The target is the protein component of ribonuclease P: MLPAPHRLRDAGQYRAVLRNRRSGRAGGSLLVVQMIDADASGLAHPERVGPRVGFVVSKAVGNAVVRSRTKRVLRHLVRDELPRLDPSLDIVVRANPAIAGAGTDAVRAELQRMLTKAHKRIRTDDGVPRETASAGAER

The starting design is a 92-residue minibinder: DEEEEEEAVFEEIQSELNSLSVKQFDYQQAAGEDEDDDEEAAAKLRAAALAVRDTAIEVYDRYKNGGSEEVKEMVEELLQLIQEVRKEFIDQ

Computed backbone of the complex, before any changes:
């Protein structure tokens, strides 16, 4: 289970990510990641203890059982990623319908790639992605 | 020039994708709220998906073999959302 301090809690928090023109967004066949830097977006709070993540699993993914399982898998996989995520991030992970037939390893691999890719795409004040590629690719 | 056109396309597709994503979230109640009478949200989602479909196909065709990879990926996501909306409302 994803701990409460690391969950987006209400519709306003979800919409703040989804509507943001400076969000970083990356997706593949199984899922889409969209994220913002809450500090840079003026949404920072003193009580923040780390990244916060919300999930969107539409009816197109399957029935209620399939959707609940999908959310559980994604929460588990995101929890494993929390230590590597910038603590100021608010993140929405949206499941694509193909996720219902995917193995957990495939979902994990795509989640990891999309988190990295979306983070690079967060926009800053002059249109430069928030982080240049780490490990000297952009330095 | 081409760089200005690509930026304008990026902004347009991002705006449409963000708007549709919010409408999908509103309809699907992903935050756990239990509101069963969202026929207005469903209508807004359907109308938005239909209105943007031709533009999304046109941009996809323009960018499928080159140009901005980010625009291509966003328009692919947009088309996937449109397909989900059509499947849900056609299957009803």
């Amino acid at each position: 289970m994803l701990p409460a301090p690391h969950r987006l809690r209400d519709a306003g928090q979800y919409r703040a990510v989804l509507r943001n023109r400076r969000s970083g967004r990356a997706g593949g066949s199984l899922l889409v990641v969209q994220m913002i830097d809450a500090d840079a977006s003026g949404l920072a709070h003193p009580e923040r203890v780390g990244p916060r993540v919300g999930f969107v699993v539409s009816k197109a993914v399957g029935n209620a059982v399939v959707r609940s399982r999908t959310k559980r898998v994604l929460r588990h996989l995101v929890r494993d990623e929390l230590p590597r995520l910038d603590p100021s991030l608010d993140i929405v992970v949206r499941a694509n319908p193909a996720i219902a037939g995917a193995g957990t390893d495939a979902v994990r691999a795509e989640l990891q790639r999309m988190l990295t890719k979306a983070h690079k795409r967060i926009r800053t004040d002059d249109g430069v992605p928030r982080e240049t590629a780490s490990a000297g690719a952009e330095r | 020039d081409e760089e200005e056109e690509e930026e304008a396309v990026f902004e347009e597709i991002q705006s449409e994708l963000n708007s549709l994503s919010v409408k999908q979230f509103d309809y699907q109640q992903a935050a756990g709220e239990d509101e069963d009478d969202d026929e207005e949200a469903a209508a807004k989602l359907r109308a938005a998906a239909l209105a943007v479909r031709d533009t999304a196909i046109e941009v996809y065709d323009r960018y499928k073999n080159g140009g901005s990879e980010e625009v291509k990926e966003m328009v692919e996501e947009l088309l996937q959302l449109i397909q989900e909306v059509r499947k849900e409302f056609i299957d009803q």

The site is rich in arginine and lysine. On the binder's first helix, V22 and F25 rest against a target helix around R15 and L18, while N18 hydrogen bonds to target N20 and R25. The binder's third helix presents E70, E73, E77 and E84 to target R25, R94, K117, R121 and R123. All structures here are predicted, and every verdict on binding is computed from them rather than measured.

The first round makes E70Y/E77D, which I read as a large loss for predicted binding. Y70 keeps a hydrogen bond to target R123 where the glutamate had a salt bridge. The shorter D77 gives up target R25, V32 and R94 and pairs with R121 as the binder shifts. Either change could be responsible, and neither is kept.

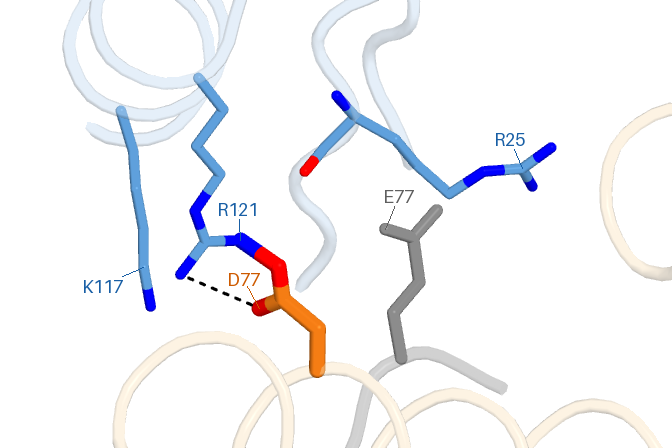
E77D near target R25, K117 and R121, with the old binder laid onto the new pose, the old side chain gray, the new one orange and target residues blue. The close-ups each come from a single predicted structure, whose polar contacts are dashed; the discussion ignores those that don't recur across predictions.

Next comes G32D/M74E, and modelled binding is greatly diminished. Binder G32 lies in a loop with no stable hold on the target, and M74, on the third helix, only grazes target R25. The variant cannot be placed reliably, so contacts do not explain the loss. The starting design stays.

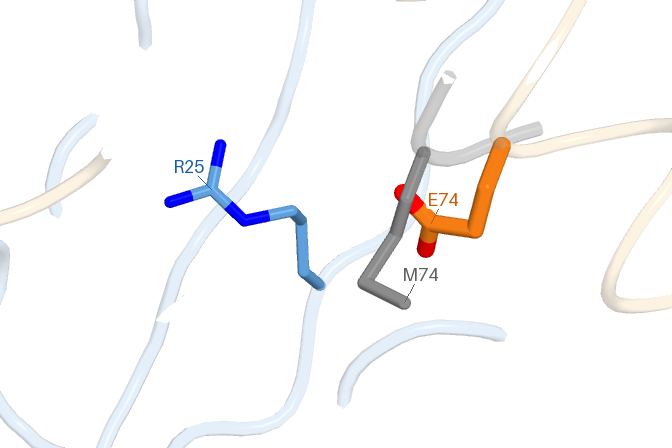
M74E beside target R25, with the variant laid onto the earlier design's pose.

Against the best design so far, E70D/R86N likely wins on predicted binding. D70 forms a salt bridge with target R121, whereas E70 paired with R123. The binder shifts, and its E7 and E11 take up target R123 while its Q14 leaves target R21. Binder position 86 has no lasting contact before or after. The shorter acid may let the charges pair more favorably, though its effect is not isolated. Both changes carry forward.

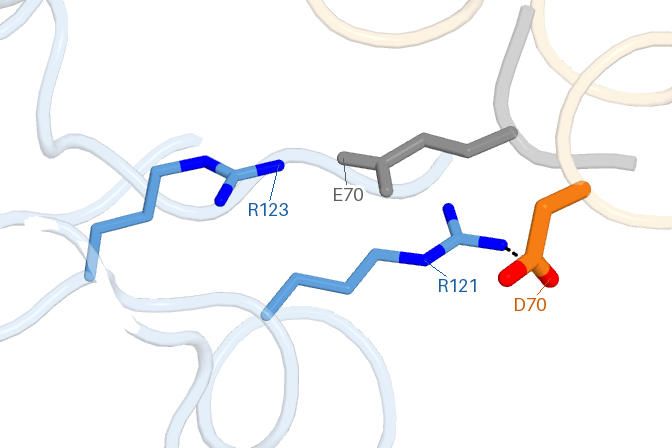
E70D with target R121 and R123.

Under F10Y/D26I, binding to the target is predicted to be far worse. On the first helix, F10 lay against target R121 and D26 paired with target R15. The binder now docks differently, with Y10 on target M1 and I26 without a regular partner. Losing the charge pair may help unseat the helix, and both changes are dropped.

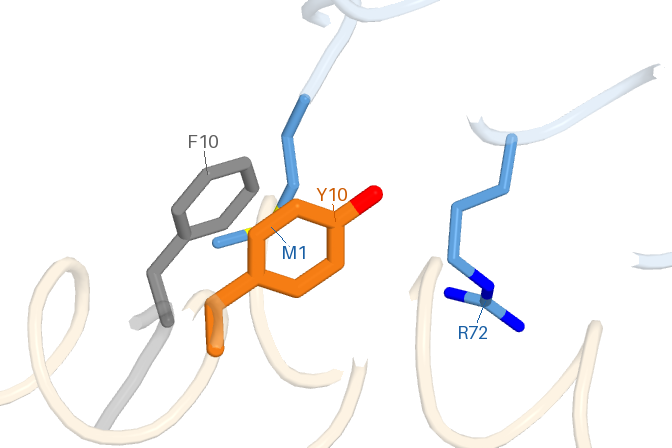
F10Y with target M1 and R72, the old binder laid onto the new pose.

The way I see it, N18L/K87S is a large loss for computed binding. Binder N18 hydrogen bonded to the target's N20 backbone, R25 and Q34. A leucine side chain cannot make such bonds, and this one simply leans on target R21. On the third helix, S87 retains little of the lysine's contact with target A60 and P97. The lost polar network is a plausible cause, and the pair is set aside.

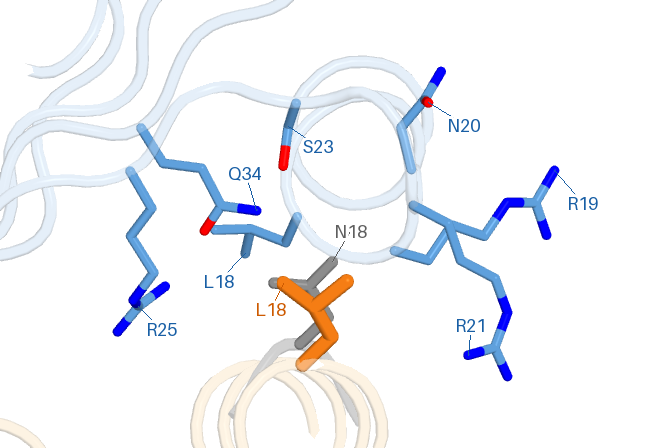
N18L among target residues including N20, R21, R25 and Q34.

The next mutant is F10K/F25L, and expected binding is diminished. Binder F25 covered a patch formed by target A11, Y14, R15, L18 and V56, of which the smaller leucine reaches only Y14 and L18. Binder K10 loses the contact with target R121, perhaps because like charges repel. Both phenylalanines stay.

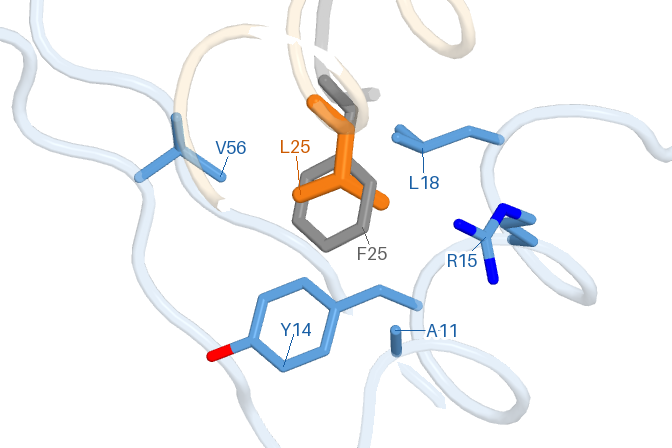
F25L against target A11, Y14, R15, L18 and V56.

Compared with the best design so far, E11Q/Q28E is a likely win on modelled binding. Binder Q28 only brushed target V56 and S58, but E28 makes a salt bridge with target R94. Binder Q11 stays against target R123 without the former charge pair. Elsewhere, binder Q14 gains a hydrogen bond to target S23, and binder E35 pairs with target K59. The negative charge may be more useful at this end of the first helix, and both changes carry forward.

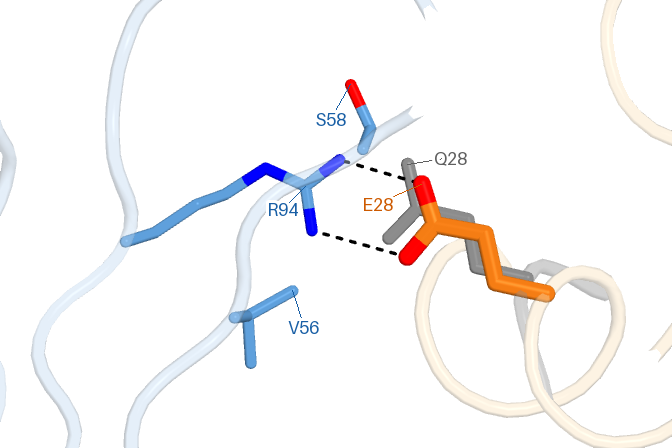
Q28E with target V56, S58 and R94.

With E35R/D70L, predicted binding is much worse. The binder's loop residue E35 paired with target K59, and its D70 with target R121. Neither replacement holds a contact, and the binder shifts, pulling its Q14 off target S23 and R25. Removing acids and adding a positive charge probably suits this basic surface poorly. Neither change is retained.

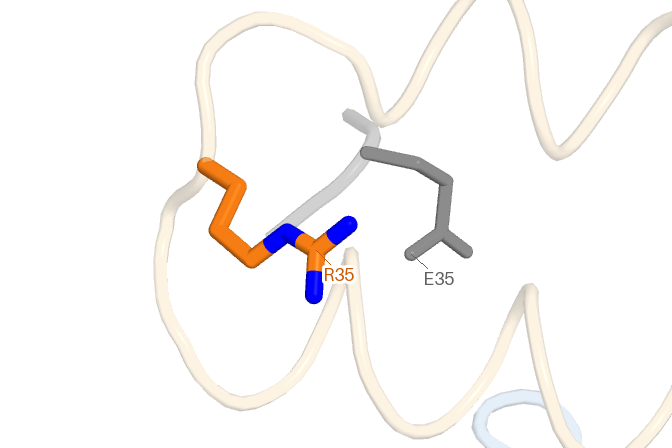
E35R, with the old binder laid onto the new pose and no target residue near enough to draw.

I take L17M/E84N to be a large loss for expected binding. Binder M17 lies against target R25, as the leucine did. Binder N84 still touches target P97 but loses the glutamate's hydrogen bond to S58 and salt bridge with R94. That makes the shorter, neutral side chain the likelier cause, and the best design is unchanged.

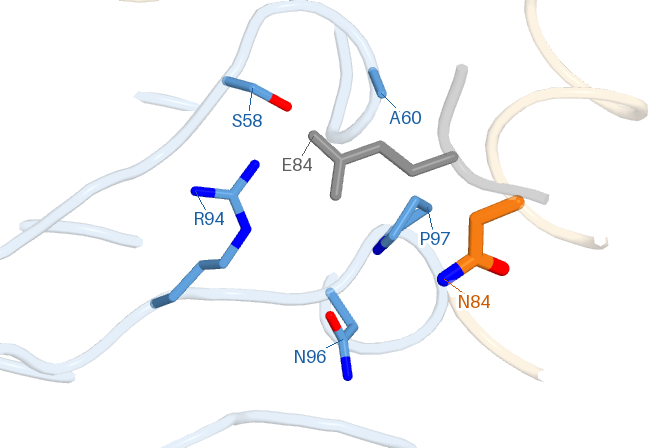
E84N with target S58, A60, R94, N96 and P97.

In mutant E73D/M74E, computed binding is sharply diminished. Binder E73 bridged target K117 and R121, while M74 sat at the fringe of target R25 and R121. No dependable pose emerges, so there are no new contacts to interpret. The same happened in the earlier round containing M74E, which casts suspicion on that change without isolating it. The pair is discarded.

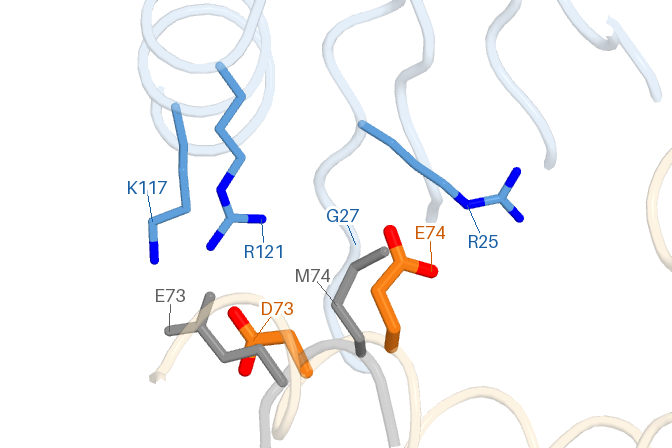
E73D/M74E near target R25, G27, K117 and R121, with the variant laid onto the earlier design's pose.

Against the best design so far, F10Y/M74E likely loses on predicted binding, and by a wide margin. Binder E74 does form a salt bridge with target R121, but Y10 hardly reaches that arginine. Binder Q14 also loses target S23, and binder E28 loses target R94. The new charge pair apparently cannot make up for the disruption, so F10 and M74 remain.

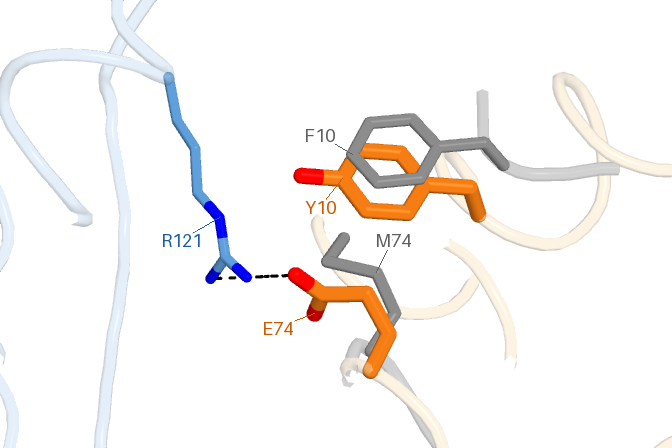
F10Y/M74E around target R121, with the old binder laid onto the new pose.

Under Q11S/V22E, modelled binding is far worse. The small S11 no longer holds target R123. Binder E22 gains a salt bridge with target R19 but gives up the valine's contact with target L18, and nearby binder N18 loses its bond to the target's N20 backbone. Nonpolar packing may matter more than charge at this spot. Neither change is adopted.

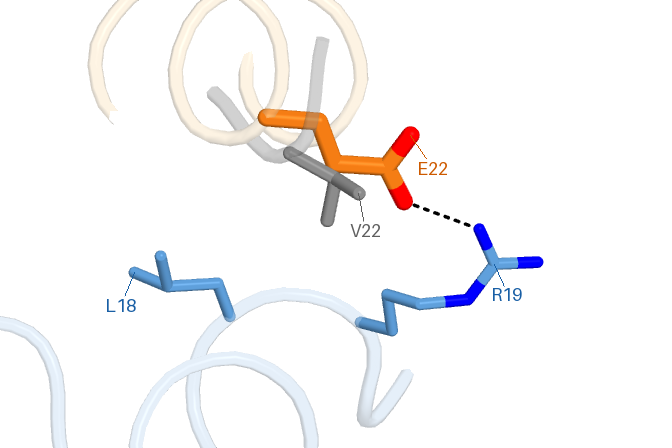
V22E with target L18 and R19.

As I read the prediction, L17M/D70L is a large loss for binding. Binder M17 again preserves the contact with target R25. Binder L70 rests on target R121 but cannot pair with its charge, and binder F10 moves from that arginine to R123. The missing salt bridge is a reasonable explanation, although each change has also appeared in another poor variant. Both are left behind.

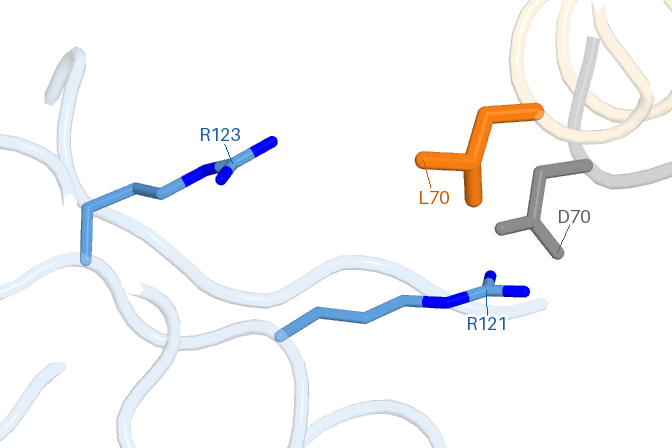
D70L with target R121 and R123.

The mutant E84L/E88Y follows, with predicted binding greatly diminished. Binder L84 touches target N96 in place of the glutamate's polar bonds to S58 and R94. Binder Y88 settles on target P97, whereas E88 lay against target K59 and A60. The binder's E35 and D70 lose their salt bridges too. This end of the third helix seems to need its acidic character, and the glutamates stay.

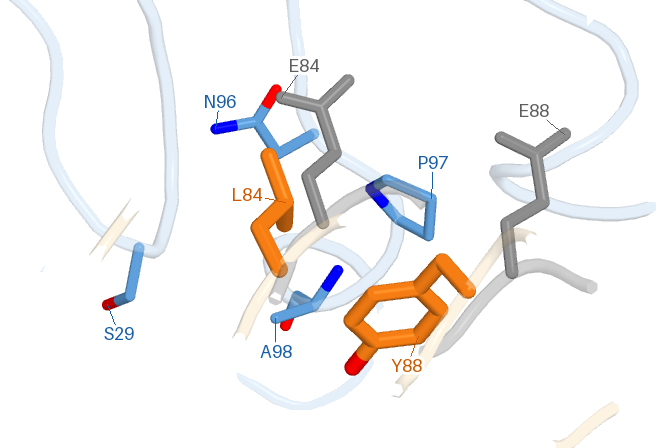
E84L/E88Y with target S29, N96, P97 and A98, the old binder laid onto the new pose.

Set against the best design so far, Q24W/D26Q likely loses heavily on computed binding. Binder Q24 hydrogen bonded to target R94, which the bulky tryptophan only skims. Neutral Q26 gives up the aspartate's salt bridge with target R15. Both changes remove polar links from the first helix, so either could account for the result, and neither is kept.

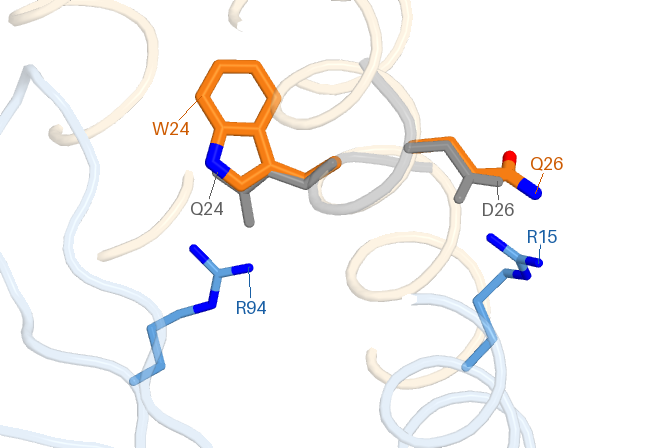
Q24W/D26Q with target R15 and R94.

With F10D/S21F, binding is expected to be much worse. Despite its complementary charge, binder D10 makes no lasting contact where the phenylalanine lay on target R121. Binder F21 presses against target R25 in place of the serine's hydrogen bond, and binder Q14 loses target S23 and R25, possibly through crowding. These changes are dropped.

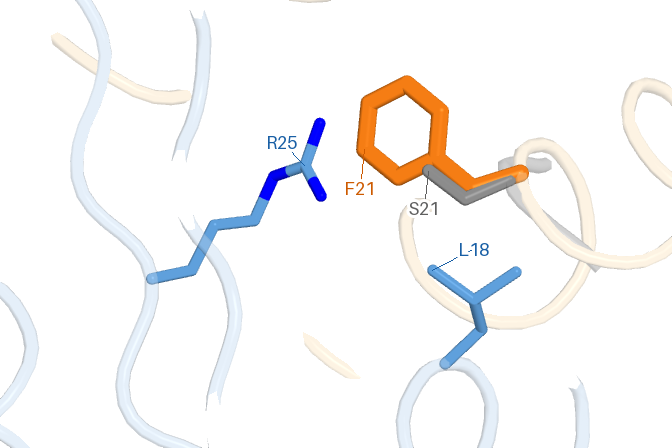
S21F with target L18 and R25.

The best design overall carries E11Q/Q28E/E70D/R86N and is predicted to bind far better than the start, with a confidently modelled interface: DEEEEEEAVFQEIQSELNSLSVKQFDYEQAAGEDEDDDEEAAAKLRAAALAVRDTAIEVYDRYKNGGSEDVKEMVEELLQLIQEVNKEFIDQ

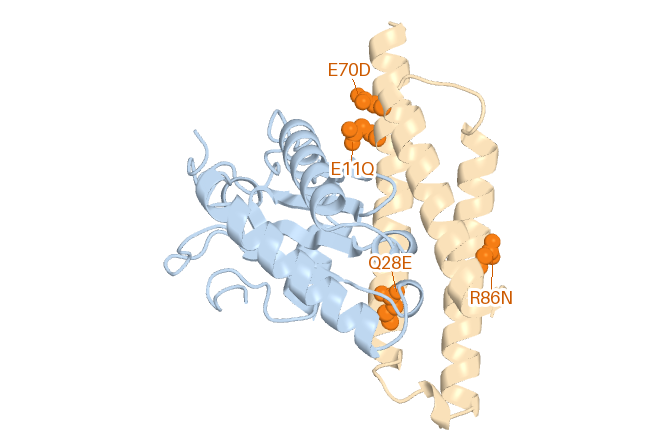
The final complex, with the target pale blue, the binder pale orange and the side chains that differ from the start as orange spheres.

The predictions favor a binder whose acids are placed to meet particular basic residues. On the first helix, E7, D26 and E28 pair with target R123, R15 and R94 respectively, and in the following loop E33 and E35 meet target R67 and K59. On the third helix, D70 and E73 engage the target's K117 and R121 patch, E77 meets target R25, and E84 holds target S58 and R94. Reach appears to count along with charge, since the favored design has aspartate at binder position 70 and glutamate at 73 and 77.

Among these charge pairs, the models favor nonpolar packing and hydrogen bonds. That means phenylalanine at binder position 25 for the patch around target Y14 and L18, valine nearby at 22, and phenylalanine at 10 against target R121. Neutral polar side chains suit binder positions 14, 18 and 21, around target N20, S23 and R25, and position 24, beside target R94.

The predictions argue against removing the acids at binder positions 26, 35, 70 and 84, putting bulky nonpolar groups at 18, 21 or 24, and shrinking F25. They also discourage adding acids indiscriminately, as variants with one at binder position 10, 22 or 74 all fare far worse, even when a new salt bridge forms. Because every change comes paired with another, each of these preferences remains an inference.